# Design review: a minibinder against a DUF3219 domain-containing protein

The target is a DUF3219 domain-containing protein from Bacillales.

Target sequence: MVRNIVLNDTEIEVKHYDRKTEEGHQVVSFIFDVTSEEYHDVTVLLYKGTFDTRIPEEGLDFRGTIINYSTSLDNLYEEGQTGEFRVTLQEV

Starting binder sequence: NSFFRNFLRFLLRGEFYPRLKDGKLYRVVVKEDEETGELTITASNEDEVYTIVMSEDELEEALDARPDVEPHEVIVELFGELLAQ

Co-folded model of the target and the binder:
């Protein structure tokens, strides 16, 4: 079971991971939690949109771009809260 | 500015679910009108829909005016003005 994804040089611990190959291209979906304290750094990373994506547990390395995201931000404005990010990357 | 372009590109590819100042959870989606370049920012729930129309330049100016505020939070604050209380 994949527990970590690396975007550029940032390691993200995921609680859900799904991968498929479409026409020879990787499509990866994952879900991770982000605390109020982590929110800024995580969003700065994600706003780059395209990443050197590594999944060490599968020996996978590809350049991926965000094709869809969804976030739960309902209590981000309170300290000690946790949001959830769902992201789908497609190999470029 | 490359940060703004990256943020906008990210913003247009998905949705986020903030809690606005009325205490309710909203689905926020941003769309760009390809003909005019104007942005339509829509916050909706089961009962209510609020829409803000602005240019890319206006959004960039709003972010630049508050460089220490997270970009998604700047958008939430725009709706705070509409909700008024």
């Amino acid at each position: 079971m994949v527990r970590n994804i690396v975007l550029n040089d940032t390691e993200i611990e995921v609680k859900h991971y799904d991968r498929k190959t479409e026409e020879g291209h990787q499509v990866v979906s994952f879900i991770f939690d982000v605390t109020s304290e982590e929110y800024h750094d995580v969003t700065v990373l994600l706003y780059k949109g395209t990443f050197d994506t590594r999944i060490p547990e599968e020996g996978l390395d590809f350049r991926g771009t965000i094709i869809n995201y969804s976030t739960s931000l309902d209590n981000l404005y309170e300290e000690g809260q946790t949001g959830e990010f769902r992201v789908t990357l497609q190999e470029v | 500015n490359s940060f703004f372009r990256n943020f906008l590109r990210f913003l247009l590819r998905g949705e986020f679910y903030p809690r606005l100042k009325d205490g309710k959870l909203y689905r926020v989606v941003v769309k760009e009108d390809e003909e005019t370049g104007e942005l339509t920012i829509t916050a909706s729930n089961e009962d209510e829909v609020y829409t803000i129309v602005m240019s890319e330049d206006e959004l960039e100016e709003a972010l630049d005016a508050r460089p220490d505020v997270e970009p998604h939070e700047v958008i939430v604050e725009l709706f705070g003005e509409l909700l008024a209380q």

All structures and binding effects described here are computed predictions, not measurements.

## Step 1: Pro18Ala

Binder Pro18, a loop residue that grazes target Leu73, becomes alanine. By the model, the variant is about as likely to bind as the starting design, which remains the parent.

Ala18 lightly touches target Asp74 and Tyr77, while binder Glu15 gains packing and a hydrogen bond with target Ser70. These gains may offset the loss of proline's rigidity.

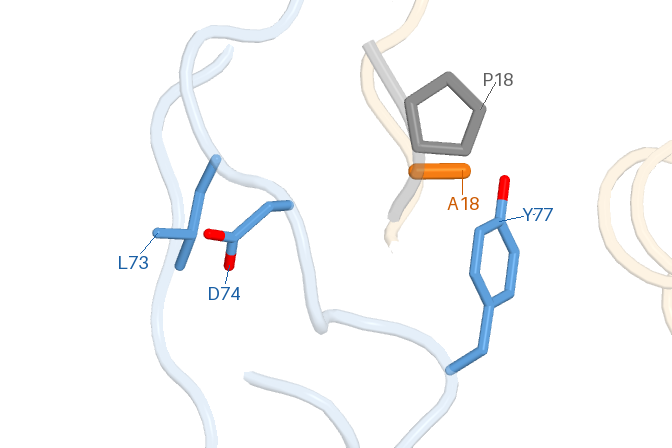
Pro18Ala, with the old side chain in gray, the new one in orange, and target Leu73, Asp74 and Tyr77 in blue. Dashes in these pictures mark polar contacts in a single prediction; the description keeps to bonds found in a majority of the models.

## Step 2: Asn6His

Asn6, in the binder's first helix, rests against target Tyr47. Its replacement with histidine is expected to hurt, so the parent stays.

The variant has no reliable placement on the target, leaving its contacts unknown. The larger ring may fit poorly where binder Phe3, Phe7 and Phe10 already gather around the same tyrosine.

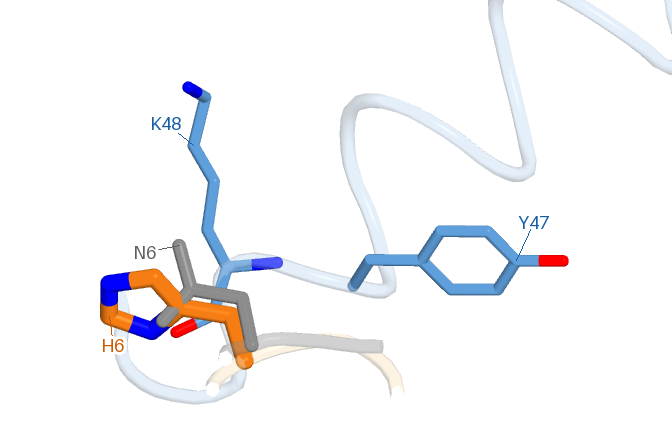
Asn6His, overlaid on the parent's pose, with target Tyr47 and Lys48.

## Step 3: Glu15Met

Methionine replaces Glu15, which lies in the binder's first strand and brushes target Tyr69, Ser70 and Thr71. The model rates this variant less likely to bind, and it is dropped.

No dependable complex emerges. One possibility is that this position, beside the target's serine and threonine hydroxyls, suits a polar side chain better than a hydrophobic one.

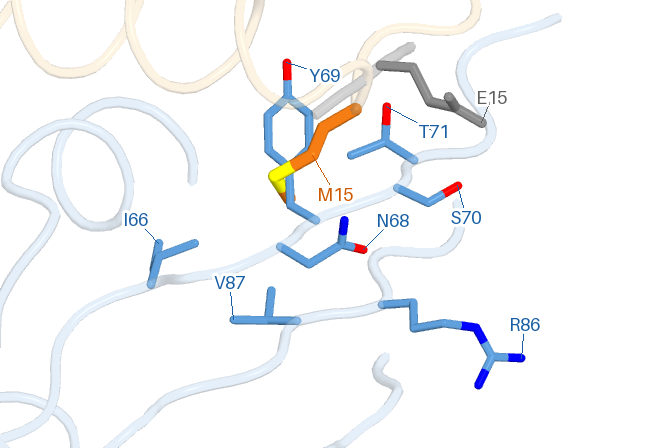
Glu15Met, overlaid on the parent's pose, with nearby target residues including Tyr69, Ser70 and Thr71.

## Step 4: Glu70Ser

From a binder loop, Glu70 lies against target Tyr39 and His40 and hydrogen-bonds to the histidine. Shortening it to serine is expected to hurt binding, and glutamate is retained.

The variant's position on the target is uncertain. Serine can form hydrogen bonds too, but it probably lacks the reach to meet this target helix.

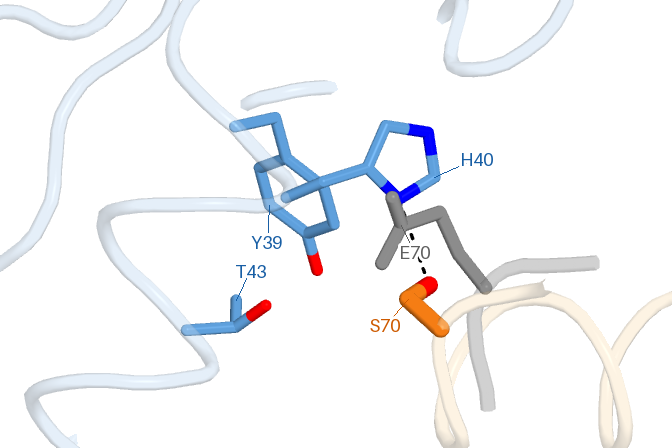
Glu70Ser, shown with target Tyr39, His40 and Thr43.

## Step 5: Glu32Gln

This step puts glutamine in place of Glu32, a residue of the binder's second strand with no persistent target contact. The result is more likely to bind, by the model, and becomes the parent.

Gln32 makes no lasting contact either, so the interface does not explain the gain. Removing a negative charge might act on the binder's own fold or overall electrostatics.

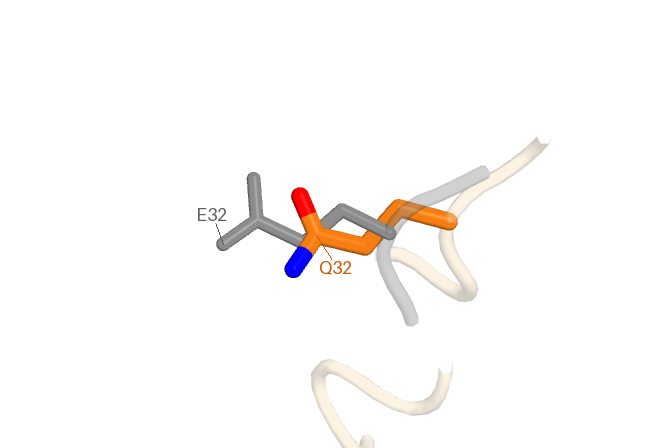
Glu32Gln, with no target residue near enough to be drawn.

## Step 6: Pro71Leu

Pro71, at the start of the binder's third helix, makes only glancing contact with target Tyr47. Leucine here is expected to hurt greatly and is not carried forward.

The model cannot settle on a bound arrangement. Proline often suits the first turn of a helix, so its value may lie in positioning its binder neighbours Glu70, His72 and Glu73, which all meet the target.

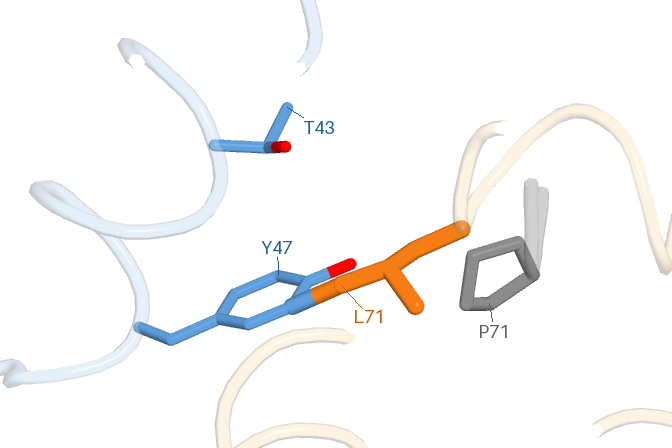
Pro71Leu, shown with target Thr43 and Tyr47.

## Step 7: Arg13Tyr

Arg13 ends the binder's first helix, where it hydrogen-bonds to the backbone of target Ile66 and pairs backbone to backbone with target Tyr69. With tyrosine in its place, the design is predicted to be less likely to bind, and the parent is unchanged.

There is no trustworthy pose to inspect. A rigid aromatic ring may be unable to follow the edge of the target strand as a flexible, positively charged chain can.

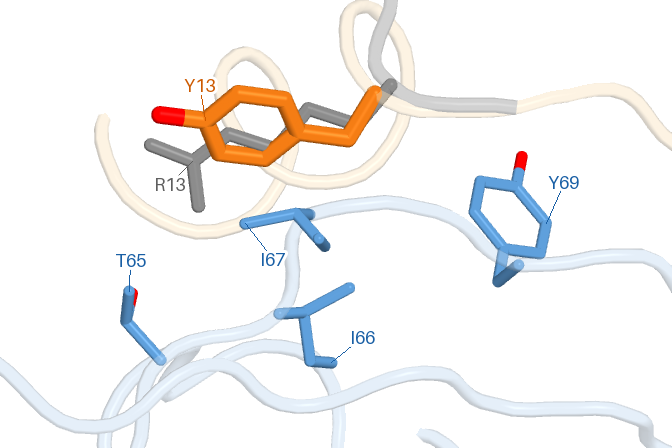
Arg13Tyr, shown with target Thr65, Ile66, Ile67 and Tyr69.

## Step 8: Arg13Lys

The same binder arginine, with its hydrogen bonds to target Ile66 and Tyr69, now becomes lysine. This replacement is expected to help, and it joins Glu32Gln in the parent.

Lys13 keeps the backbone pairing with target Tyr69, lies against Ile67 and Tyr69, and adds a backbone hydrogen bond to Asn68. The bond to target Ile66 is not seen at this step. Lysine's slimmer tip plausibly lets it settle closer to the strand while preserving the charge.

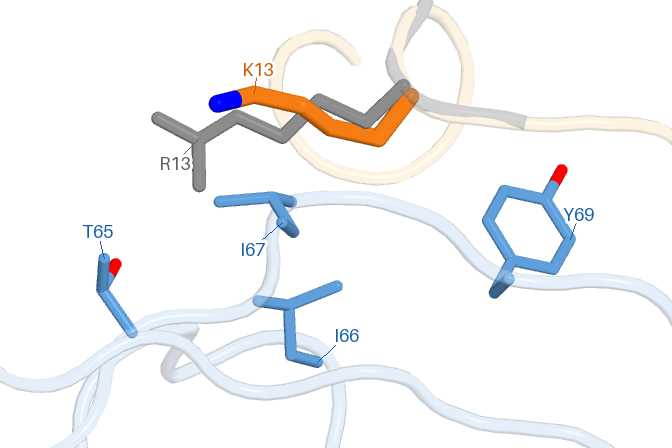
Arg13Lys, shown with target Thr65, Ile66, Ile67 and Tyr69.

## Step 9: Gly14Val

Gly14 opens the binder's first strand and only skims target Tyr69. Changing it to valine makes binding far less likely, by the model, so glycine stays.

The variant cannot be placed with confidence. The abrupt passage from helix to strand may require backbone angles that are easy for glycine and costly for a branched residue.

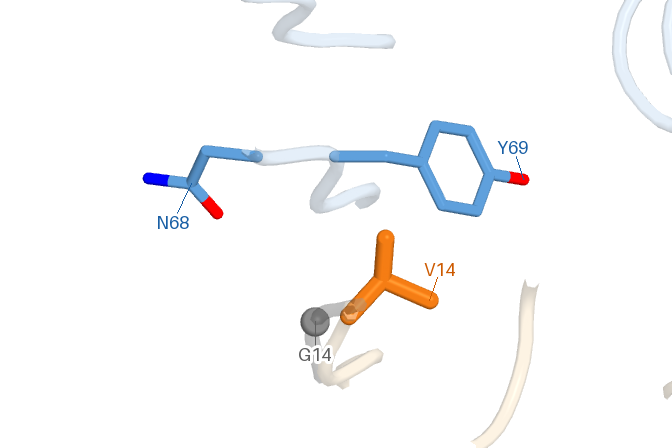
Gly14Val, shown with target Asn68 and Tyr69.

## Step 10: Gly14Glu

Glutamate brings a flexible, charged side chain to binder position 14, where glycine lightly contacts target Tyr69. It is expected to hurt severely and is discarded.

Again no clear bound pose appears. Since valine and glutamate differ in both shape and polarity, the likely problem is having a side chain here at all.

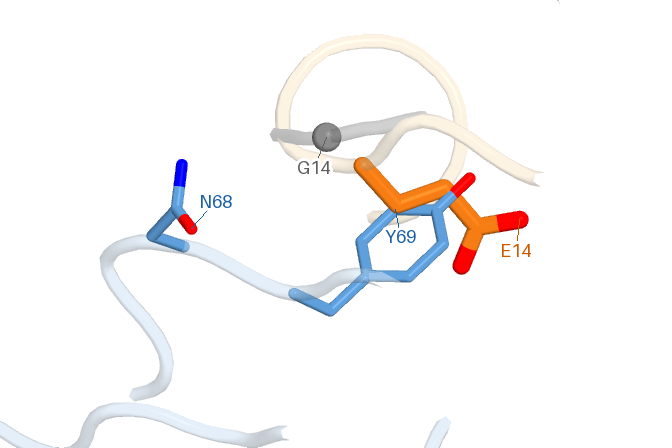
Gly14Glu, overlaid on the parent's pose, with target Asn68 and Tyr69.

## Step 11: Phe3Glu

Phe3, early in the binder's first helix, presses against target Tyr47. The model finds a glutamate variant less likely to bind, and the parent keeps phenylalanine.

Glu3 has no consistent contact with the target. The loss probably reflects the missing aromatic packing, since a carboxylate favors water over the face of a tyrosine ring.

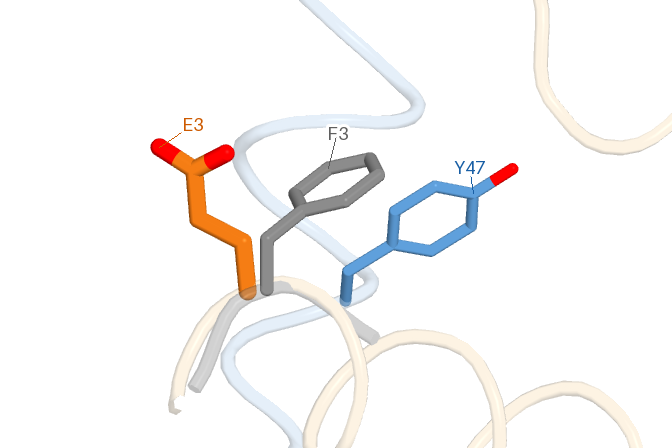
Phe3Glu, shown with target Tyr47.

## Step 12: Gly14Phe

Binder Gly14, in marginal contact with target Tyr69, is exchanged for phenylalanine. Binding is much less likely in the prediction, and the replacement is set aside.

This variant also lacks a credible pose. Branched, charged and aromatic residues all fare alike, strengthening the inference that the junction needs glycine's small size or backbone freedom.

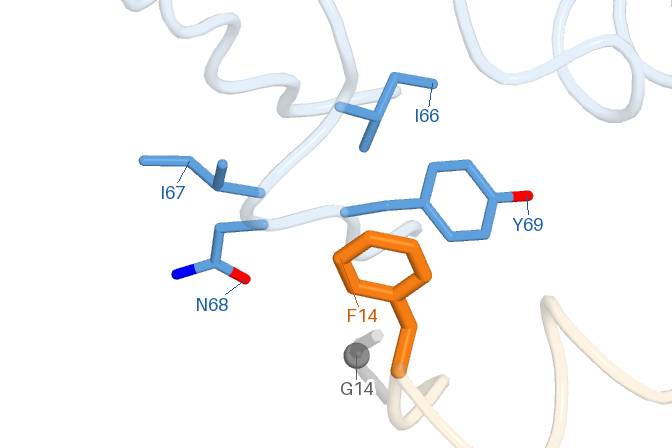
Gly14Phe, shown with target Ile66, Ile67, Asn68 and Tyr69.

## Step 13: Glu73Ile

In the binder's third helix, Glu73 leans on target Tyr77. Isoleucine at this position is expected to hurt and is not adopted.

Ile73 still meets the same tyrosine, so the contacts do not account for the decline. A partly exposed site may prefer a polar residue, or isoleucine's branching may suit the helix less well.

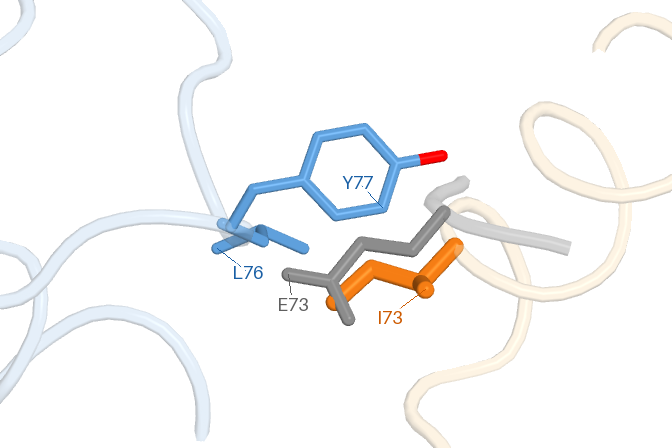
Glu73Ile, shown with target Leu76 and Tyr77.

## Step 14: Lys13Pro

Proline replaces binder Lys13, which lies along target Ile67 and Tyr69 and hydrogen-bonds through its backbone to Asn68 and Tyr69. By the model, the variant is far less likely to bind, so lysine remains.

The prediction offers no firm complex. Proline has no backbone amide hydrogen and restricts the chain's angles, which probably disrupts pairing with the target strand.

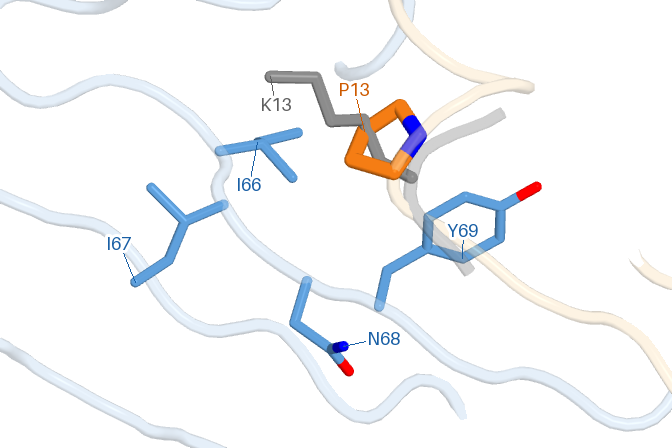
Lys13Pro, shown with target Ile66, Ile67, Asn68 and Tyr69.

## Step 15: Val76Trp

Val76, in the binder's third helix, just reaches target Tyr77. Enlarging it to tryptophan is expected to hurt a great deal, and the parent stands.

How the variant would sit on the target is unresolved. The bulky indole may crowd the target loop or disturb the binder's own packing.

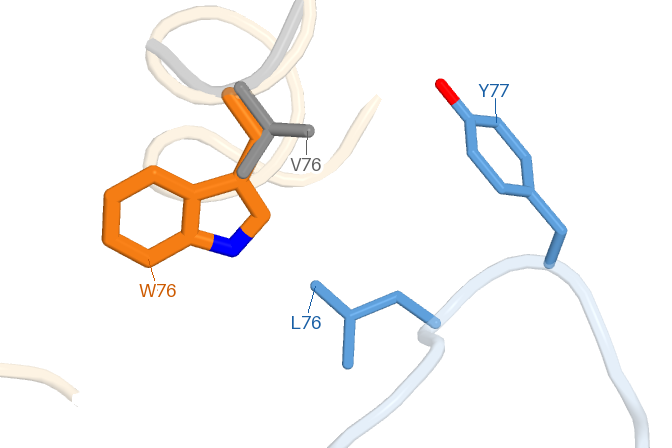
Val76Trp, shown with target Leu76 and Tyr77.

## Step 16: His72Phe

In the parent's third helix, His72 hydrogen-bonds to target Tyr39 and Tyr47 and sits against Tyr47 and Leu73. Replacing it with phenylalanine makes the design far more likely to bind, by the model, and the change is kept.

Phe72 gives up both hydrogen bonds and nestles among target Tyr47, Tyr69 and Leu73. Binder Leu11 also regains the backbone hydrogen bond to target Tyr69 seen in the starting design. This largely hydrophobic patch appears to reward a nonpolar ring more than histidine's polar contacts.

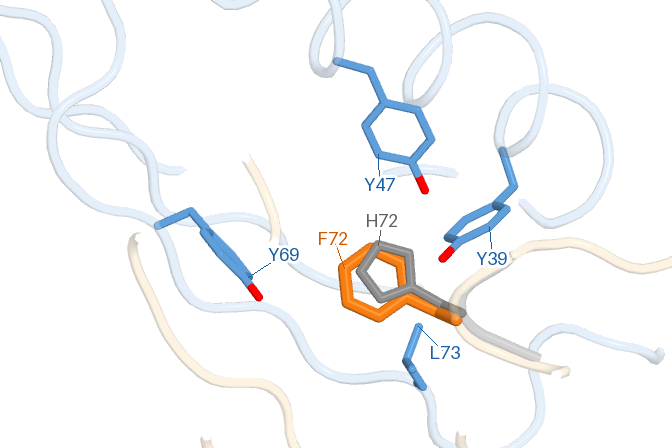
His72Phe, shown with target Tyr39, Tyr47, Tyr69 and Leu73.

## The resulting design

The best design carries Glu32Gln, Arg13Lys and His72Phe. It is predicted to be far more likely to bind than the starting design, and its interface is modelled with confidence.

Final binder sequence: NSFFRNFLRFLLKGEFYPRLKDGKLYRVVVKQDEETGELTITASNEDEVYTIVMSEDELEEALDARPDVEPFEVIVELFGELLAQ

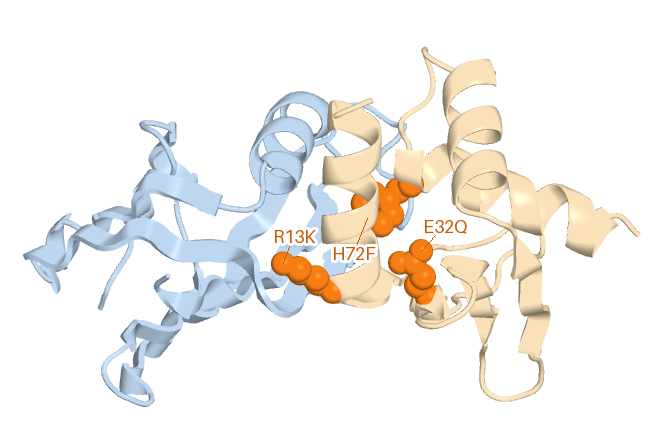
The whole final complex, with the target in pale blue, the binder in pale orange and the side chains changed from the start as orange spheres.

## What this target wants from a binder

The predictions favor aromatic packing around target Tyr47. Binder Phe3, Asn6, Phe7, Phe10 and Phe72 surround it, with Phe10 also reaching target Leu46, Ile66 and Tyr69. Phenylalanine is preferred to glutamate at binder position 3 and strongly preferred to histidine at 72, while position 6 does better with asparagine than histidine. Binder Phe7 and Phe10 are never varied, so their roles rest on modelled contacts alone.

The model also favors backbone pairing with the target strand: binder Lys13, Glu15 and Tyr17 pair with target Tyr69 or Thr71, and in the final complex Lys13 also bonds to the backbone of target Ile66. Of the residues tried, this binder segment does best with lysine at 13, glycine at 14 and glutamate at 15. Alongside it, binder Phe16 covers target Thr71 and Leu73.

Around this core, the predictions favor long polar side chains, with binder Glu70 at target Tyr39 and His40 and binder Glu73 at target Tyr77. Binder Arg19 forms a modelled salt bridge with target Asp74, though no step tests it. Binder Gln32 is favored for reasons the contacts leave open.

The binder changes that the predictions most discourage are a side chain at position 14, proline at 13, leucine in place of Pro71 and tryptophan at 76. Three of those four positions hardly contact the target, so a light contact is no assurance that a residue is free to change.